# Editing a nanobody against a Jiella Sel1 repeat protein

The target is a Sel1 repeat family protein from Jiella, possibly one domain of it: MDIQGFLASVENGGAYVEADLLVDLGMRAALGRDGGVDLVSAHMYFNLADRKGAAGAAVYRQDVAQQMTRAEIVQALKAARHWLSLH

The starting nanobody, numbered sequentially along its chain: QVQLVESGGGLVQPGRSLRLSCAASGYIISKGPNAWYRQAPGKQRELVASILGRHIIDYADSVKGRFTISRDNGKNTVYLQMNSLKPEDTAVYYCNVNDKEYWGQGTQVTVSS

Backbone model:
């Protein structure tokens, strides 16, 4: 699930996503398992997972961030803030 | 120009180990994800293991606990340690960098009595 699909799911009242699911979504996005690498989505998913207390998520977020441009990081942070504003 | 040179394949008996190496030039492997894929005759190429950064690592279910992907950024080299090899691991193994963009020529691994 990409960033737009995730946001759409949240907006349709699918409020709570398990921290483990967010880690899995981040891993799939970071490694390109679902049609290509998407570091912006990976960063957002790991950020949200870390907020929910998933062990290791902050480390995964840092790994992804090291591969990203500043603009991409800003985009990922905005996506995470948007998700959080819906709750 | 990006070149990937795989080595370490061969013919081995079941239960034995091999270590594959993929030396990269013209691309810094730490700039993106690295992976090993394999392709057996008549089958589609499948993901075996992938790595991004220091901690983001994933394996195909069929190799979990037996194979380990790693990399040495100082040598610009990706590794695949393959333990407890089985006949079904027989395939050409391909190194991939930058999410399917660059591929090596492959190294044959044959596991047979």

All structures and binding outcomes here are computed predictions, not measurements.

## D99Y

Up, down, or flat: predicted binding after D99Y?

Result: Down. In the binder's CDR3, D99 rests against target loop residues G36 and V37 and hydrogen bonds to the V37 backbone. Tyrosine still touches V37 but loses the rest, and binder P33 and L52 lose contacts too. The ring may be too bulky here.

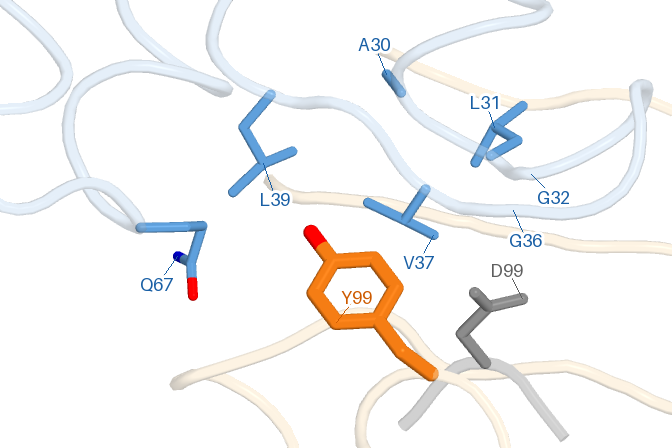
D99Y near target G36 and V37, with the old side chain gray, the new one orange and target residues blue. These views use one predicted model apiece and draw its polar contacts as dashes; only those that persist from model to model count as bonds in the text.

## I56R

After I56R, is the binder predicted to bind more or less avidly?

Result: Far less avidly. Binder I56, in CDR2, nestles among the target's helical residues M27, A30, L31, F46, Y60 and D63. With arginine, no reliable complex emerges, probably because this largely hydrophobic pocket cannot accommodate a long, charged side chain.

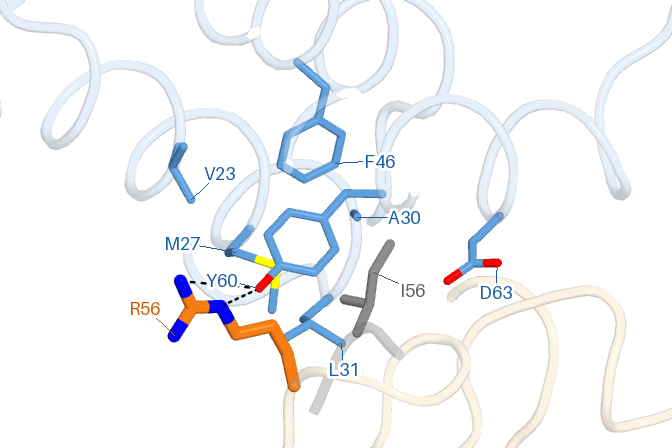
I56R with target M27, L31, F46 and Y60.

## G53R

Can you tell me whether G53R affects how the binder binds?

Result: It seems to: predicted binding improves. Binder G53, in CDR2, only grazes target D63. Arginine forms a salt bridge with D63 and hydrogen bonds to its backbone and to target Q66 and Q67. These polar links apparently outweigh contacts lost by binder H55, I56 and D99. G53R joins the running best.

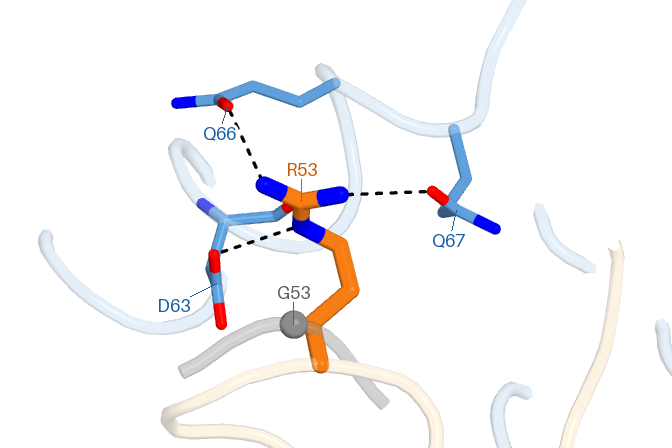
G53R with target D63, Q66 and Q67.

## K31Y + H55E + I56L

Does modelled binding go up, go down, or stay flat after K31Y + H55E + I56L?

Result: Far down. Binder K31, in CDR1, only brushes target Q67, but H55, in CDR2, lies against target V59, Y60 and D63, and I56 fills the pocket. The variant cannot be placed with confidence. Glutamate might repel D63, or leucine might fit poorly, but no edit is isolated.

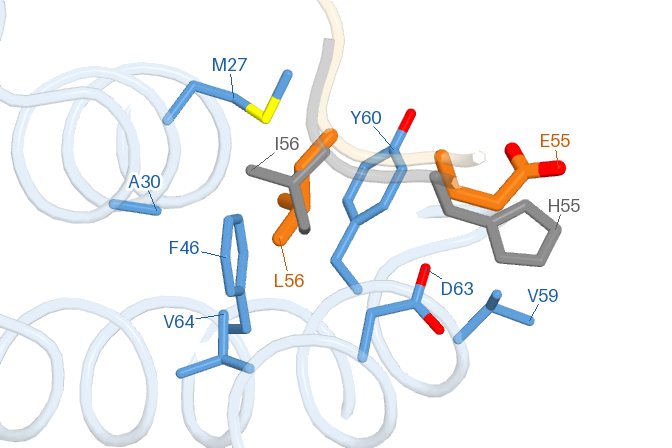
H55E and I56L with target F46, V59, Y60 and D63.

## L52V

After L52V, is the binder expected to hold the target more or less tightly?

Result: Much less tightly. Binder L52, in CDR2, leans on target A30 and Q67. Valine yields no trustworthy binding arrangement. It is also hydrophobic, so its shorter reach or its branching near the backbone is the likelier problem.

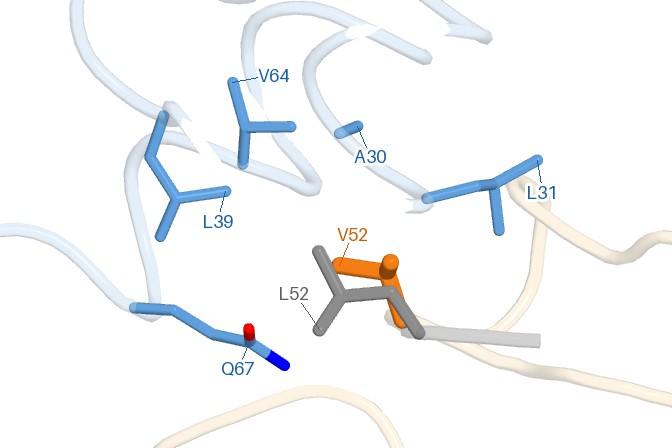
L52V with target A30, L39, V64 and Q67.

## H55N

Does H55N affect how the binder binds the target?

Result: It seems to: predicted binding weakens. Binder N55 keeps histidine's contacts with target V59, Y60 and D63, including the backbone hydrogen bond, and adds another bond to D63. These contacts do not explain the decline, though the histidine ring may cover the surface better.

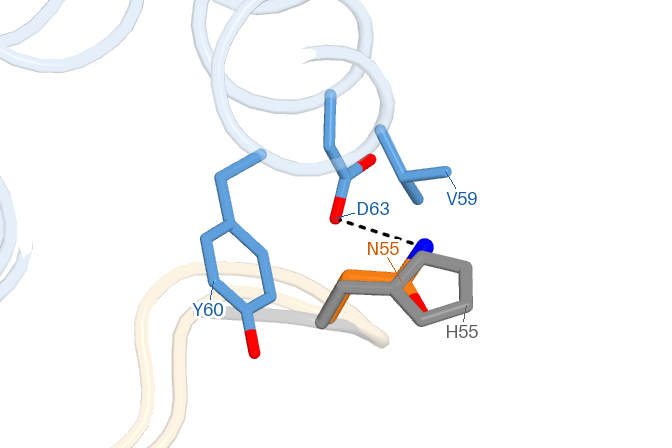
H55N with target V59, Y60 and D63.

## P33V + R53G + I57T

Up, down, or flat: computed binding after P33V + R53G + I57T?

Result: About flat. In the binder's CDR1, V33 keeps proline's contact with target L31 but loses V37. Glycine gives up the polar links of binder R53, while CDR2 position 57 stays marginal. New hydrogen bonds, from the binder's G32 backbone to target Q67 and from binder H55 to target D63, may compensate. The running best stands.

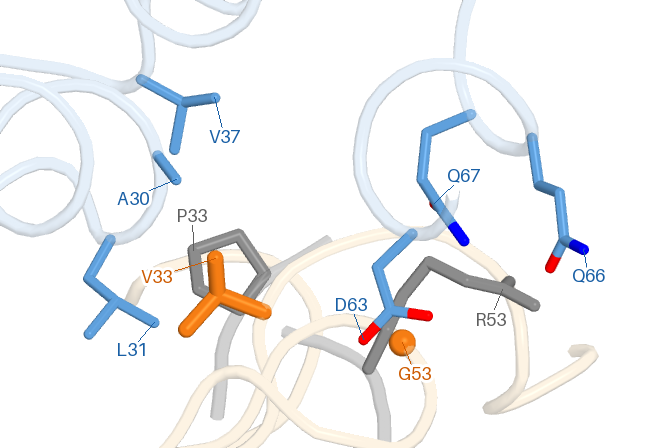
P33V and R53G with target L31, V37, D63 and Q67.

## S50Q

After S50Q, does the modelled binder bind more or less avidly?

Result: Far less avidly. Binder S50, in CDR2, sits against target L31. Glutamine keeps that contact and hydrogen bonds to the L31 backbone, but binder framework residue L47 loses touch with target R33. Crowding is plausible, although the contacts hardly account for so large a drop.

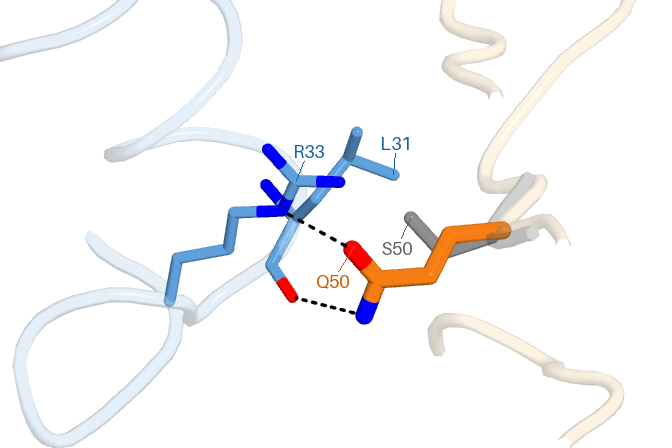
S50Q with target L31 and R33.

## P33Y

Can you tell me whether P33Y changes binding?

Result: It seems to: predicted binding weakens sharply. Binder P33 fits against target L31 and V37, whereas tyrosine leaves the complex unresolved. The space probably suits a compact side chain better than a large aromatic ring.

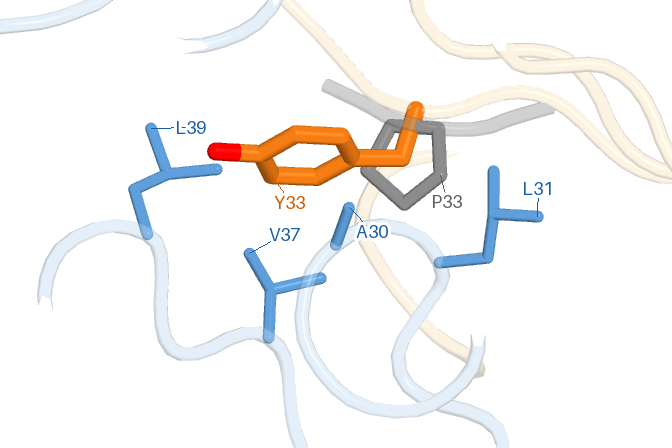
P33Y with target A30, L31, V37 and L39.

## I51L + L52Y + I56N

Is predicted binding up, down, or flat after I51L + L52Y + I56N?

Result: Far down. In the binder's CDR2, I51 scarcely reaches target L31, while L52 meets target A30 and Q67 and I56 occupies the pocket. No dependable complex is predicted. Burying asparagine or a tyrosine hydroxyl could be costly, but the edits cannot be judged separately.

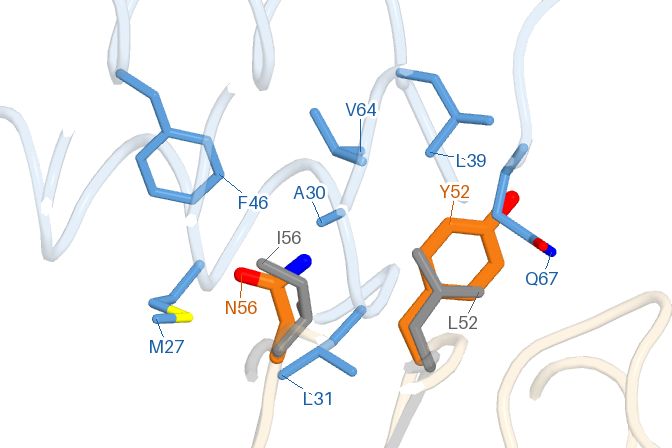
L52Y and I56N, laid onto the earlier design's pose, with target A30, L31, F46 and Q67.

## R53L

After R53L, is the binder expected to bind more or less avidly?

Result: Less avidly. Binder L53 touches target D63, V64 and Q67 but cannot make arginine's salt bridge or hydrogen bonds. Binder S30 and L52 also lose their hold on target Q67. Hydrophobic contact seems a poor substitute on this polar patch.

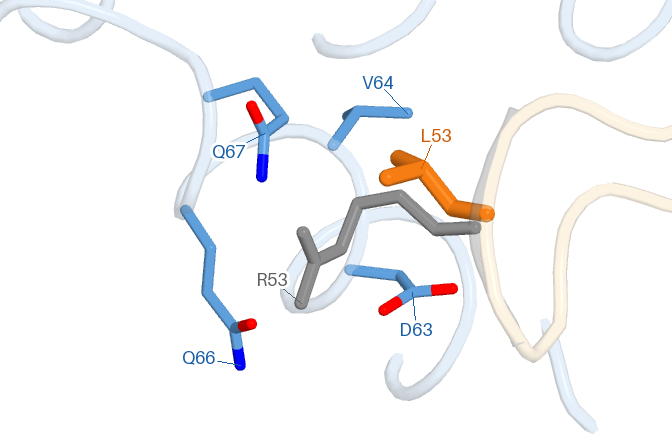
R53L with target D63, V64, Q66 and Q67.

## R54K

Does R54K make a difference to binding?

Result: It seems to: predicted binding improves. Binder position 54, in CDR2, hydrogen bonds to target D63 through its backbone both before and after, and it stays positively charged. The contacts leave the gain unexplained. R54K joins G53R in the running best.

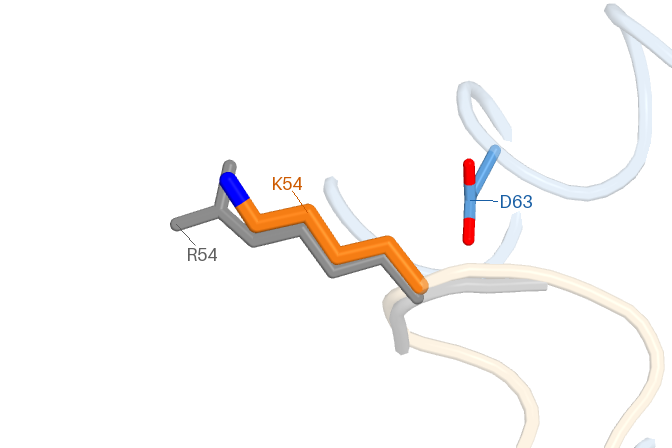
R54K with target D63.

## D58W

Up, down, or flat: modelled binding after D58W?

Result: Essentially flat. Binder D58, in CDR2, forms a salt bridge with R33 in a target loop. Tryptophan lies against that arginine instead, and an aromatic face beside a positive charge may be a fair exchange. The running best keeps D58.

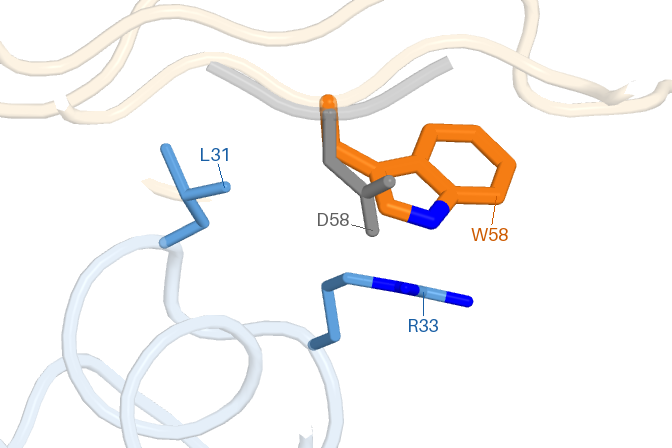
D58W with target L31 and R33.

## I51L + L52M + R53L

After I51L + L52M + R53L, is the predicted grip tighter or looser?

Result: Looser. Binder position 51 stays peripheral, M52 trades target A30 and Q67 for V37, and L53 forfeits arginine's polar links. Binder S30 and D99 lose contacts as well. R53L was unfavorable alone and probably contributes here.

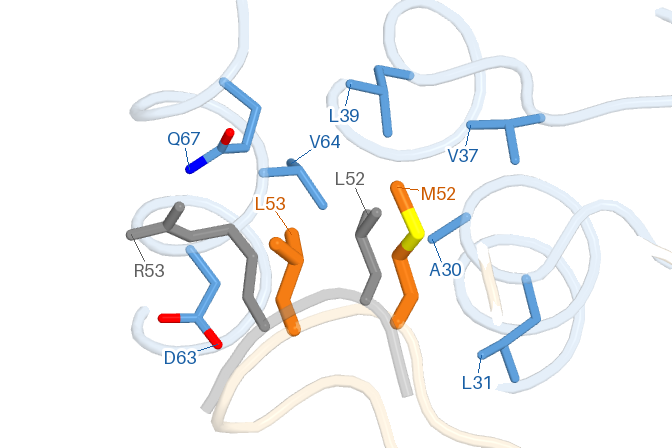
L52M and R53L with target A30, V37, D63 and Q67.

## D99M

Can you tell me whether D99M affects binding?

Result: It seems to: predicted binding falls steeply. In the running best, binder D99 touches target G32 and V37. Methionine gives no convincing complex. Together with D99Y, this suggests that the target loop prefers a short, polar partner.

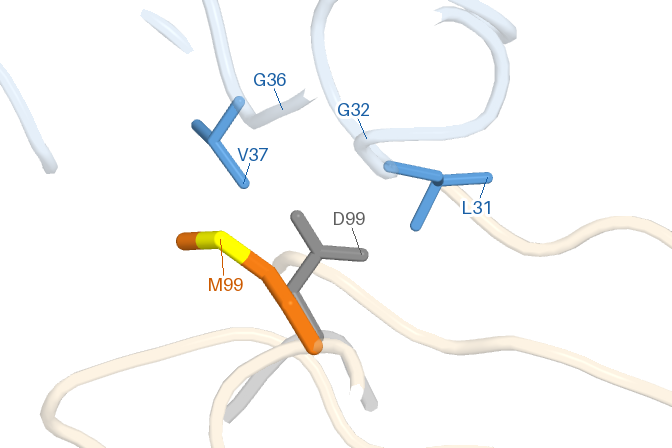
D99M, laid onto the earlier design's pose, with target G32, G36 and V37.

## G32S + P33V + R53G

Does computed binding rise, fall, or stay flat after G32S + P33V + R53G?

Result: It falls. In the binder's CDR1, position 32 still only skims target Q67, and V33 keeps proline's contacts with target L31 and V37. Binder G53 loses arginine's network, although H55 and I56 regain contacts. The earlier variant with P33V + R53G held level, helped perhaps by a bond from binder G32 to target Q67 that is absent here.

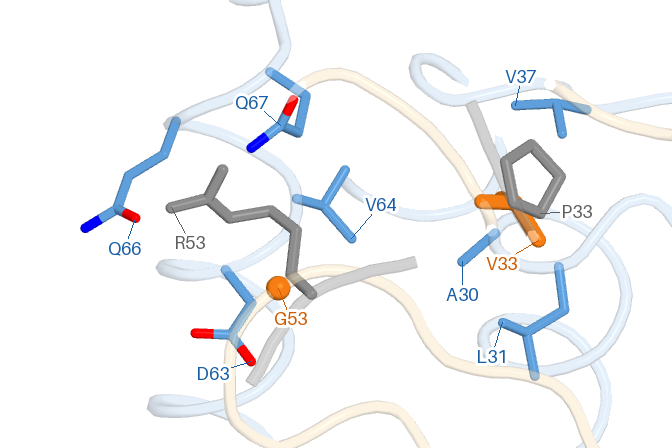
P33V and R53G with target L31, V37, D63 and Q67.

## S50G + L52F + R53G

After S50G + L52F + R53G, is the binder predicted to bind more or less avidly?

Result: More avidly. Binder F52 keeps leucine's contacts with target A30 and Q67 and also reaches L39 and V64. Binder G50 largely withdraws from target L31 and R33, and G53 surrenders arginine's links. Meanwhile, binder H55 regains a hydrogen bond to target D63, I56 meets target A30, and D58 meets target L31. The glycines may make room for the ring, but no edit can take sole credit. All three enter the running best.

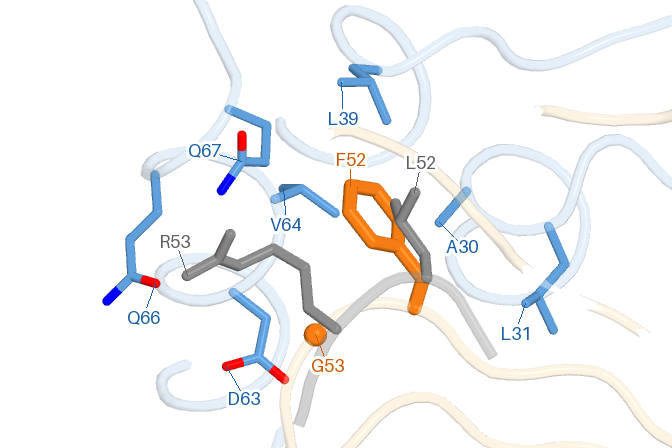
L52F and R53G with target A30, L39, D63, V64 and Q67.

## The final design

The overall best carries S50G + L52F + R54K, with position 53 back at glycine. Its modelled interface is confident, and its predicted binding is far better than the starting design's.

Final sequence: QVQLVESGGGLVQPGRSLRLSCAASGYIISKGPNAWYRQAPGKQRELVAGIFGKHIIDYADSVKGRFTISRDNGKNTVYLQMNSLKPEDTAVYYCNVNDKEYWGQGTQVTVSS

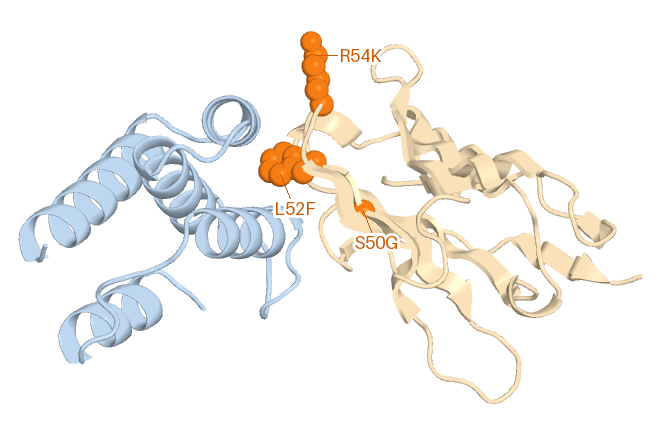
The final complex, with the target pale blue, the binder pale orange and side chains that differ from the start as orange spheres.

## What does this target want from a binder?

The predictions favor a hydrophobic CDR2 core against the target's helices. Binder I56 fills the pocket around target M27, L31 and F46, and F52, alongside G50 and G53, spans target A30, L39, V64 and Q67. Binder H55 covers target V59 and Y60 and, with the backbone of K54, hydrogen bonds to target D63. With leucine at binder 52, arginine at 53 is favored over glycine or leucine.

Around that core, the models favor compact P33 and short, polar D99 on the binder against target V37, while the binder's S30 backbone bonds to target Q67. Opposite target R33, aspartate and tryptophan at binder 58 do about equally well.

On the binder, the predictions argue against arginine at 56, valine at 52, glutamine at 50, asparagine at 55, tyrosine at 33, and tyrosine or methionine at 99. An extra hydrogen bond alone does not ensure better predicted binding.